# Side-chain swaps in a minibinder against endoribonuclease YbeY

The target was endoribonuclease YbeY from Betaproteobacteria.

Target sequence: MESKPIIAIQDMVHTKPILKKTQCLKWLTSVVDKNAEITIRIVDNDESQNLNNIYRKKKYPTSVLSFLVDDEVRLIGDIVLCAPVIEKEALEQSKKLEAHYAHLIIHGALHLYGYDHENKKDADIMEAKEIKILTGLGYKNPYLIEESKS

Starting binder sequence: MSVMLKNKGLSPEEQLLGEFLDLFVNGDEEERKRIYKVAAYIADRLNIPVDDLISIAEKMKNNKEEAKKKLSKYFSEKQIERIIKEYGKPKKN

A model of the two together, with the target as the first chain:
């Protein structure tokens, strides 16, 4: 029963699934506890902006928001992903869409576990962990700029 | 870009509710209009019926004692005091 985390996907945007639970579990295995319950919610610009406004006091949509719901007995949390922002970012950064989702989901899960990037030292620690996890899964370092290639 | 709820001596649930109420009380008309669009999601995460969440938020603005009475169905007196102390007051403009 507690051998692996519970992953739920709530896609409020697409009519056909763009993420599978098995993908999300693979991405999150080294980040979240085996008894954690994680909901991955995919939303549009309107919902992202509304949540960002309520909880971060920002009046714009953002690629990922993390909401801790409970942490007493086990971690229960949400990773809210804004599909239009993520698609735009992936295009602008010349990233595969899957790789960008993987990075943002791992990023969001690290936030649920208390990592942040409010200063350079904390950002370096968090980014190093993201890089290690992603490259171990076969993705490129998400922080590299490949300006020399077309 | 994620929301990390700060530890102000409040549980994650108390912070989630408190921020929702704060924007409802202190936000402008456009902000309140937008918050209704996410009320169902927030209510689900709090395990509170959405109609009760909305009713509590509306009462916090103009009948705080009734809001506290409704909150007591879901939270202890100590929890309610913490939420109201941190989030439930109108801010000066």
């Amino acid at each position: 029963m507690e051998s692996k985390p519970i992953i739920a996907i709530q896609d409020m945007v697409h009519t056909k699934p763009i993420l599978k639970k098995t993908q999300c579990l693979k991405w999150l295995t080294s980040v979240v506890d085996k008894n954690a319950e994680i909901t991955i919610r995919i939303v549009d610009n309107d919902e992202s902006q509304n949540l960002n406004n309520i909880y971060r006091k920002k009046k714009y949509p953002t690629s990922v928001l993390s909401f801790l719901v409970d942490d007493e007995v086990r971690l229960i949390g949400d990773i809210v992903l804004c599909a239009p922002v993520i698609e735009k970012e992936a295009l602008e950064q010349s990233k595969k869409l899957e790789a960008h989702y993987a990075h943002l989901i791992i990023h969001g899960a690290l936030h649920l576990y208390g990592y942040d990037h409010e200063n350079k030292k904390d950002a370096d620690i968090m980014e190093a962990k993201e890089i290690k996890i992603l490259t171990g899964l076969g993705y490129k370092n998400p922080y590299l700029i490949e300006e020399s290639k077309s | 870009m994620s929301v990390m709820l700060k530890n102000k001596g409040l549980s994650p649930e108390e912070q989630l509710l408190g921020e929702f109420l704060d924007l409802f009380v202190n936000g402008d008309e456009e902000e309140r209009k937008r918050i209704y669009k996410v009320a169902a999601y927030i209510a689900d995460r709090l395990n509170i019926p959405v109609d009760d969440l909305i009713s509590i938020a509306e009462k916090m603005k103009n009948n705080k004692e009734e809001a506290k009475k409704k909150l007591s169905k879901y939270f202890s007196e100590k929890q309610i005091e913490r939420i109201i102390k941190e989030y439930g007051k109108p801010k000066k403009n």

All structures and binding effects described here were predicted by computation, not measured in experiments.

(1) Arg45→His made predicted binding much weaker than that of the starting binder, which served as the template. In the binder's second helix, Arg45 had rested against target Asp78 and formed a salt bridge with it. With histidine, the complex could not be modelled reliably. Histidine is shorter and mostly uncharged, so it was probably a poor partner for the aspartate. The swap was dropped.

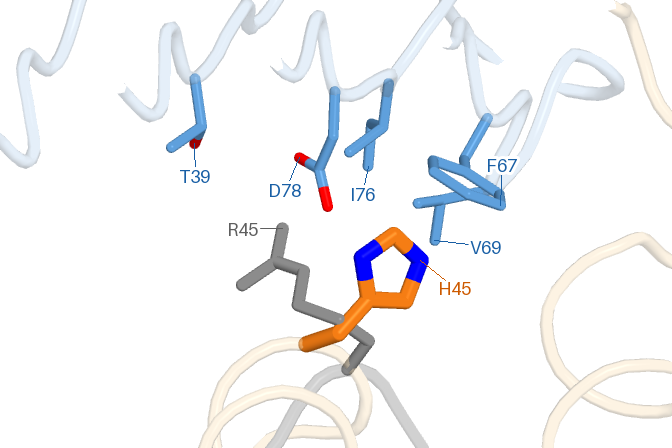
Arg45→His near target Thr39, Phe67, Val69, Ile76 and Asp78, with the old side chain in gray, the new one in orange and target residues in blue. Throughout, dashed lines are the polar contacts of just the one model drawn; the text counts only contacts that most of the models share.

(2) Arg45→Lys also greatly reduced predicted binding, and the template stayed the same. The binder's placement was again too uncertain for contacts to be assigned. Since lysine kept the positive charge, the pairing with target Asp78 seemed to need something more, perhaps arginine's reach or its flat guanidinium group, which can donate hydrogen bonds to both carboxylate oxygens.

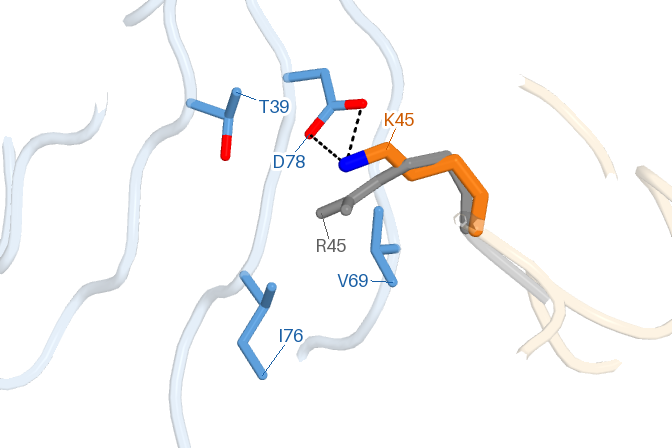
Arg45→Lys, shown with target Thr39, Val69, Ile76 and Asp78.

(3) With Glu13→Lys + Glu31→Gln + Arg34→Ala, predicted binding was improved. In the binder's first helix, Lys13 lay against target Val69, which the glutamate had only grazed. In the second, position 31 exchanged a salt bridge to target Lys59 for a hydrogen bond to target Asn53, while Ala34 still met target Asn50. Binder Ser2 moved a hydrogen bond from target His111 to Ser66. Lysine may have suited the acidic target stretch following Val69, but no single swap could be credited. This design became the template.

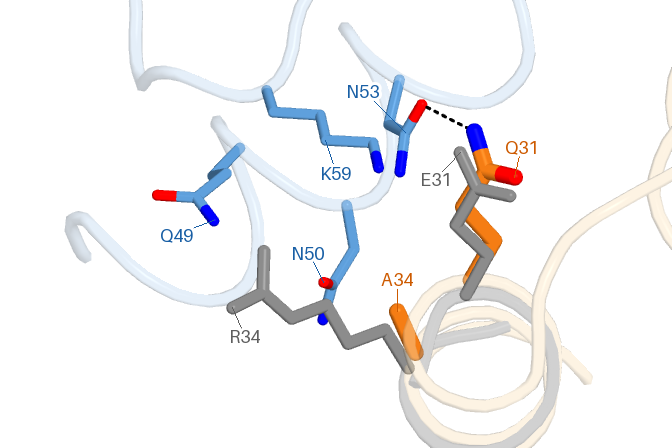
Arg34→Ala and Glu31→Gln beside target Gln49, Asn50, Asn53 and Lys59.

(4) Ile35→Gly gave much stronger predicted binding and was carried forward. The isoleucine, in the binder's second helix, had pressed against target Ile54, whereas glycine hardly reached it. Binder Met4 also lost contact with target His111. These losses did not by themselves explain the gain, and glycine usually destabilizes helices. Possibly, removing a branched side chain let the binder settle more comfortably against the target helix.

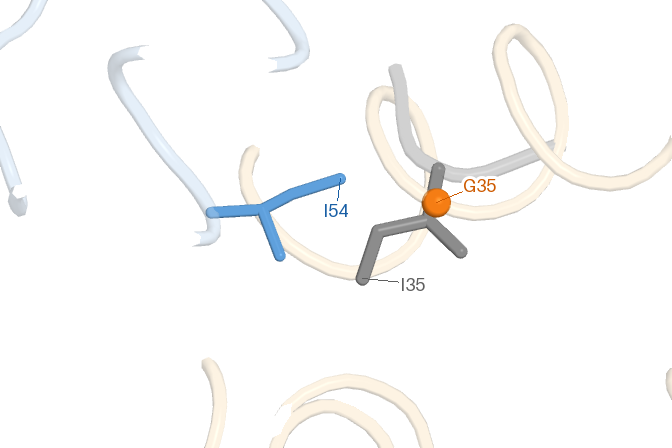
Ile35→Gly opposite target Ile54.

(5) After Ile42→Tyr, predicted binding was far weaker. Ile42, in the binder's second helix, had contacted target Tyr55, but the tyrosine met target Ile54 instead. The backbone hydrogen bond from binder Leu16 to target Tyr55 disappeared, as did the salt bridge from binder Glu19 to target Lys57. New contacts, including one between binder Asp22 and that lysine, did not compensate. The larger ring probably disturbed the fit around target Tyr55, and the template kept isoleucine.

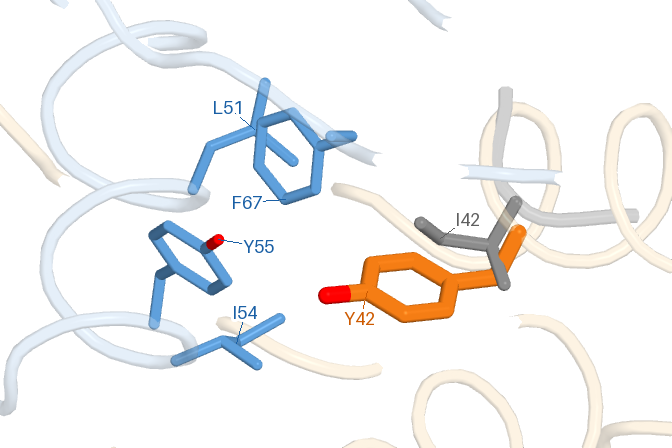
Ile42→Tyr among target Leu51, Ile54, Tyr55 and Phe67.

(6) Gln31→Met left predicted binding essentially unchanged and was not adopted. In the current template, binder Gln31 only brushed target Asn53 and Lys57, and methionine likewise only brushed Asn53. Neighbouring binder Glu30 stopped packing against target Lys59. Position 31 appeared too lightly engaged for this exchange to matter.

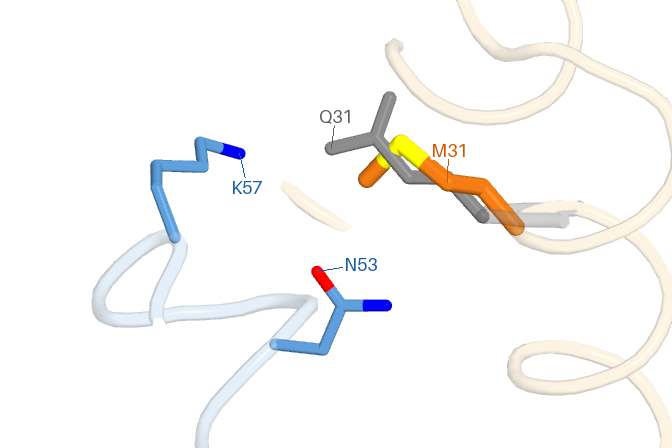
Gln31→Met near target Asn53 and Lys57.

(7) Val3→Arg reduced predicted binding. Valine, in the binder's N-terminal loop, had leaned on target Arg56, whereas arginine made only a glancing contact with target Glu118. Repulsion between the two arginines may have displaced the loop. The template was retained.

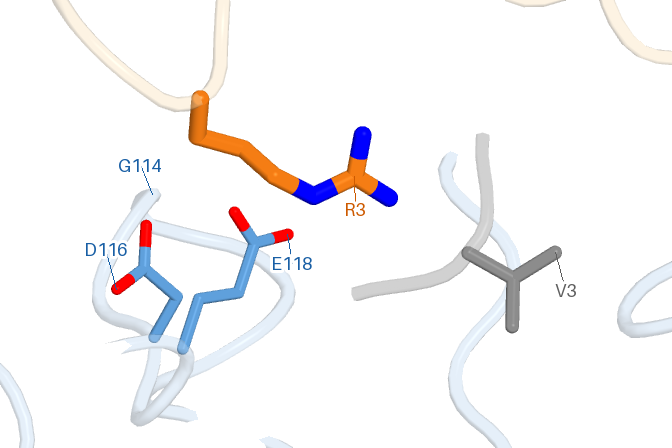
Val3→Arg with target Gly114, Asp116 and Glu118, the old binder superimposed on the new pose.

(8) For Met1→Tyr + Pro12→Met + Leu23→Gly, predicted binding was about the same. The binder's first residue moved from target Arg56 to His117. In the first helix, Met12 kept proline's contacts with target Leu68, Val69 and Asp70 but not Asp71, and Gly23 gave up contact with target Ile54. Elsewhere, binder Asp22, Gln31 and Val38 gained interactions with target Lys57, Asn53 and Asn50, respectively. Gains and losses may have cancelled, and none of the swaps was kept.

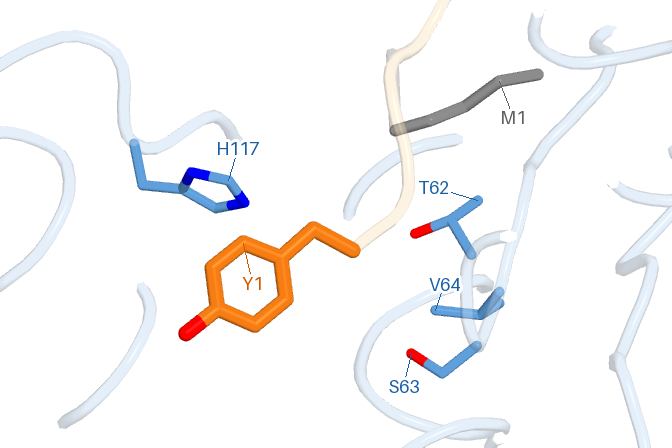
Met1→Tyr with target Thr62, Ser63, Val64 and His117, the old binder overlaid on the new pose.

(9) Pro12→Tyr + Asp28→Tyr + Gln31→Leu sharply reduced predicted binding. Binder Pro12 had spanned target Leu68 through Asp71, but tyrosine held only Leu68. Binder loop residue 28 lost its faint contact with target Lys59, and Leu31 settled against target Asn50. The whole binder shifted, costing its Leu16 the hydrogen bond and its Glu19 the packing with target Tyr55. A bulky ring at position 12 might have dislodged the first helix, although the swaps were not tested separately. The design was set aside.

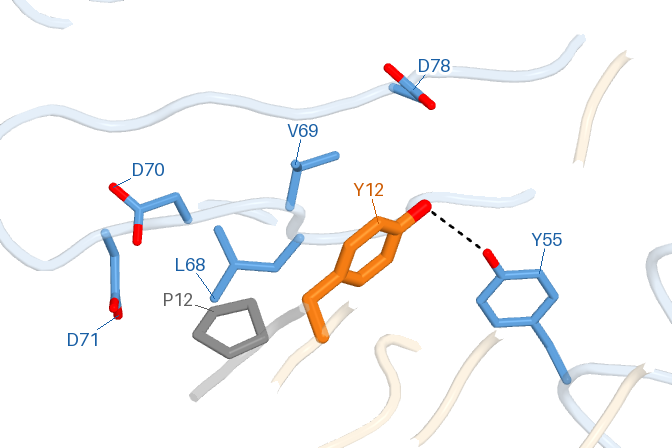
Pro12→Tyr, shown with target Tyr55, Leu68, Val69, Asp70, Asp71 and Asp78.

(10) Val3→Ile + Pro12→Leu + Ala43→Ser led to much weaker predicted binding, leaving the template in place. Binder residue 3 moved from target Arg56 to Tyr55 and Phe67, and Leu12 fell short of target Asp71. Position 43, in the second helix, made no lasting target contact before or after. Binder Glu30 lost its packing and salt bridge with target Lys59. Those losses, or serine's lower helix propensity, could have contributed, but the cause could not be isolated.

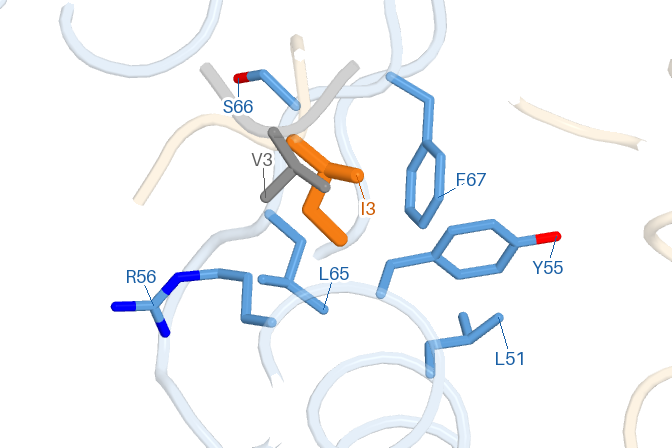
Val3→Ile among target Leu51, Tyr55, Arg56, Leu65, Ser66 and Phe67.

(11) With Glu19→Lys, predicted binding was greatly reduced. This residue in the binder's first helix still lay against target Tyr55, but its salt bridge to target Lys57 was gone. Binder Leu16 lost its hydrogen bond to that tyrosine, and binder Ile42 lost its packing there. Although binder Asp22 picked up Lys57, the charge reversal probably unsettled the whole patch. The template kept glutamate.

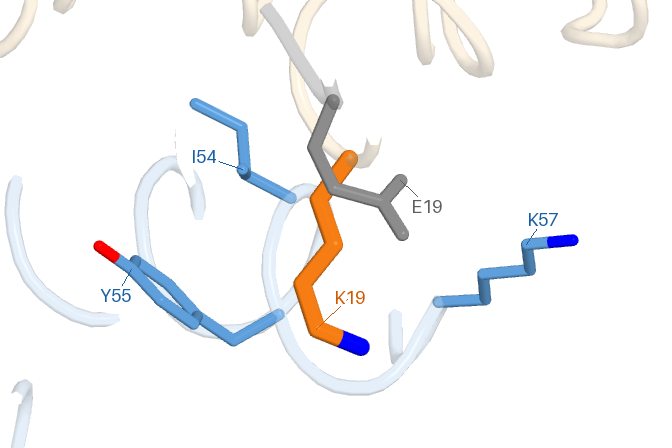
Glu19→Lys beside target Ile54, Tyr55 and Lys57.

(12) Met4→Trp + Gln31→Tyr + Ala34→Gln made predicted binding weaker and was not kept. Binder loop residue 4, previously unengaged, reached target Leu68 and Gly114. Tyr31 only skimmed the target, while Gln34 hydrogen-bonded to target Asn53 but lacked alanine's contact with target Ile54. The salt bridge from binder Glu30 to target Lys59 also broke. The larger side chains apparently cost more than they added, though their individual effects were unresolved.

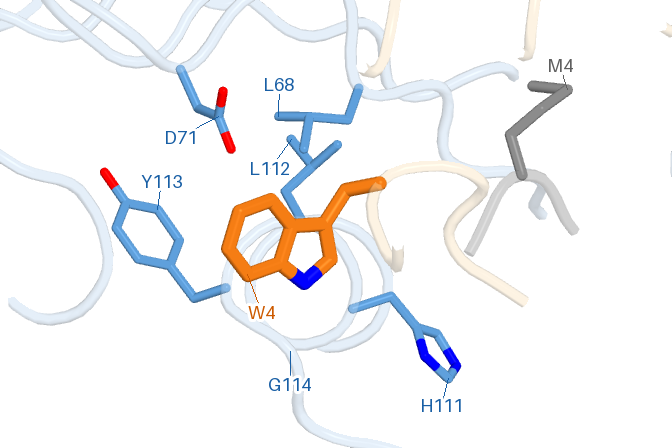
Met4→Trp with target Leu68, Asp71, His111, Leu112, Tyr113 and Gly114, the old binder superimposed on the new pose.

(13) Arg45→Asn left predicted binding far weaker than the template's. Asparagine touched target Val69 and hydrogen-bonded to target Asp78, but could not form a salt bridge. Together with the histidine and lysine designs, this suggested that the site favored arginine's combination of charge, length and shape. Arginine was retained.

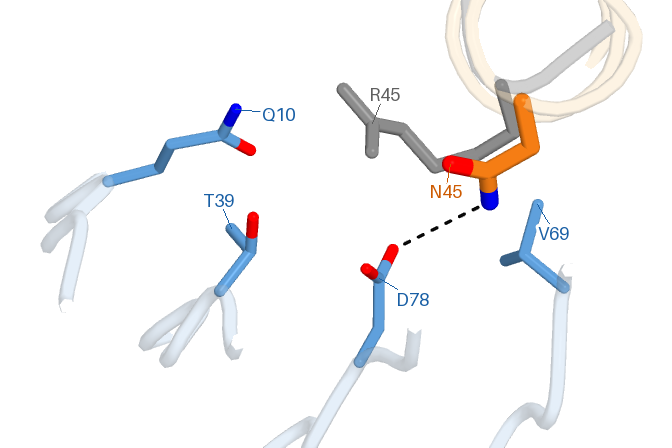
Arg45→Asn near target Gln10, Thr39, Val69 and Asp78.

(14) Leu23→Ala improved predicted binding and entered the template. Leucine, in the binder's first helix, had pressed on target Ile54, which alanine scarcely reached. Meanwhile, binder Asp22 gained a salt bridge to target Lys57, binder Gln31 a hydrogen bond to the backbone of target Asn53, and binder Val38 contact with target Asn50. Less bulk over Ile54 plausibly let these neighbours approach. The same contacts had accompanied Gly23 in design 8, where glycine's flexibility or the other swaps may have offset any benefit.

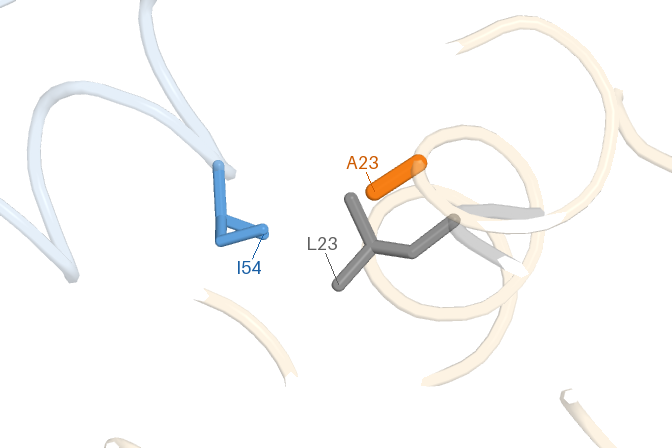
Leu23→Ala opposite target Ile54.

(15) Ser2→Glu produced no appreciable change in predicted binding. Serine, in the binder's N-terminal loop, had lightly touched target Val64, Leu65 and Ser66, whereas glutamate rested on target His111 and Asp116. The loop seemed to trade one loose arrangement for another, and the swap was not adopted.

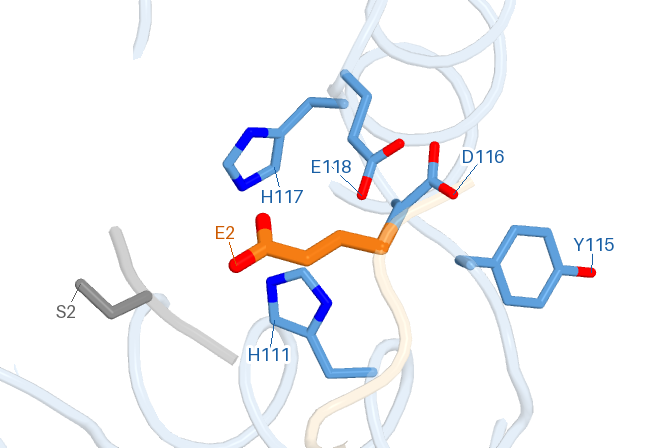
Ser2→Glu with target His111, Tyr115, Asp116, His117 and Glu118, the old binder overlaid on the new pose.

Design 14 was the best overall, carrying Glu13→Lys + Leu23→Ala + Glu31→Gln + Arg34→Ala + Ile35→Gly. Its interface was modelled with confidence, and its predicted binding was much stronger than that of the starting binder.

Final binder sequence: MSVMLKNKGLSPKEQLLGEFLDAFVNGDEEQRKAGYKVAAYIADRLNIPVDDLISIAEKMKNNKEEAKKKLSKYFSEKQIERIIKEYGKPKKN

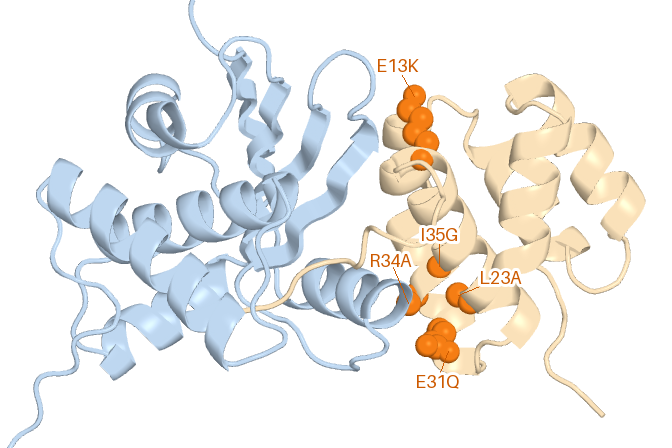
The whole final complex, with the target in pale blue, the binder in pale orange and side chains that differ from the start as orange spheres.

Overall, the predictions favored arginine at binder position 45, paired with target Asp78, to which binder Tyr41 also hydrogen-bonded. Around target Tyr55, they favored an aliphatic Ile42 alongside binder Leu16, with an acidic residue at position 19 to meet target Lys57. Facing target Ile54, small side chains did best, namely alanine at binder position 23 and glycine at 35. Binder Pro12 and Lys13 covered the target stretch around Val69, and binder Ala34 met target Asn50 and Ile54, although these positions were varied only in combinations. Further modelled salt bridges joined binder Asp22 to target Lys57, binder Asp28 and Glu30 to target Lys59, and binder Lys37 to target Asp46.

Binder positions 2 and 31 each tolerated a single swap. The predictions argued against replacing Arg45, even with lysine, placing a positive charge at position 3 or 19, putting tyrosine at 42, or crowding target Ile54 with large side chains.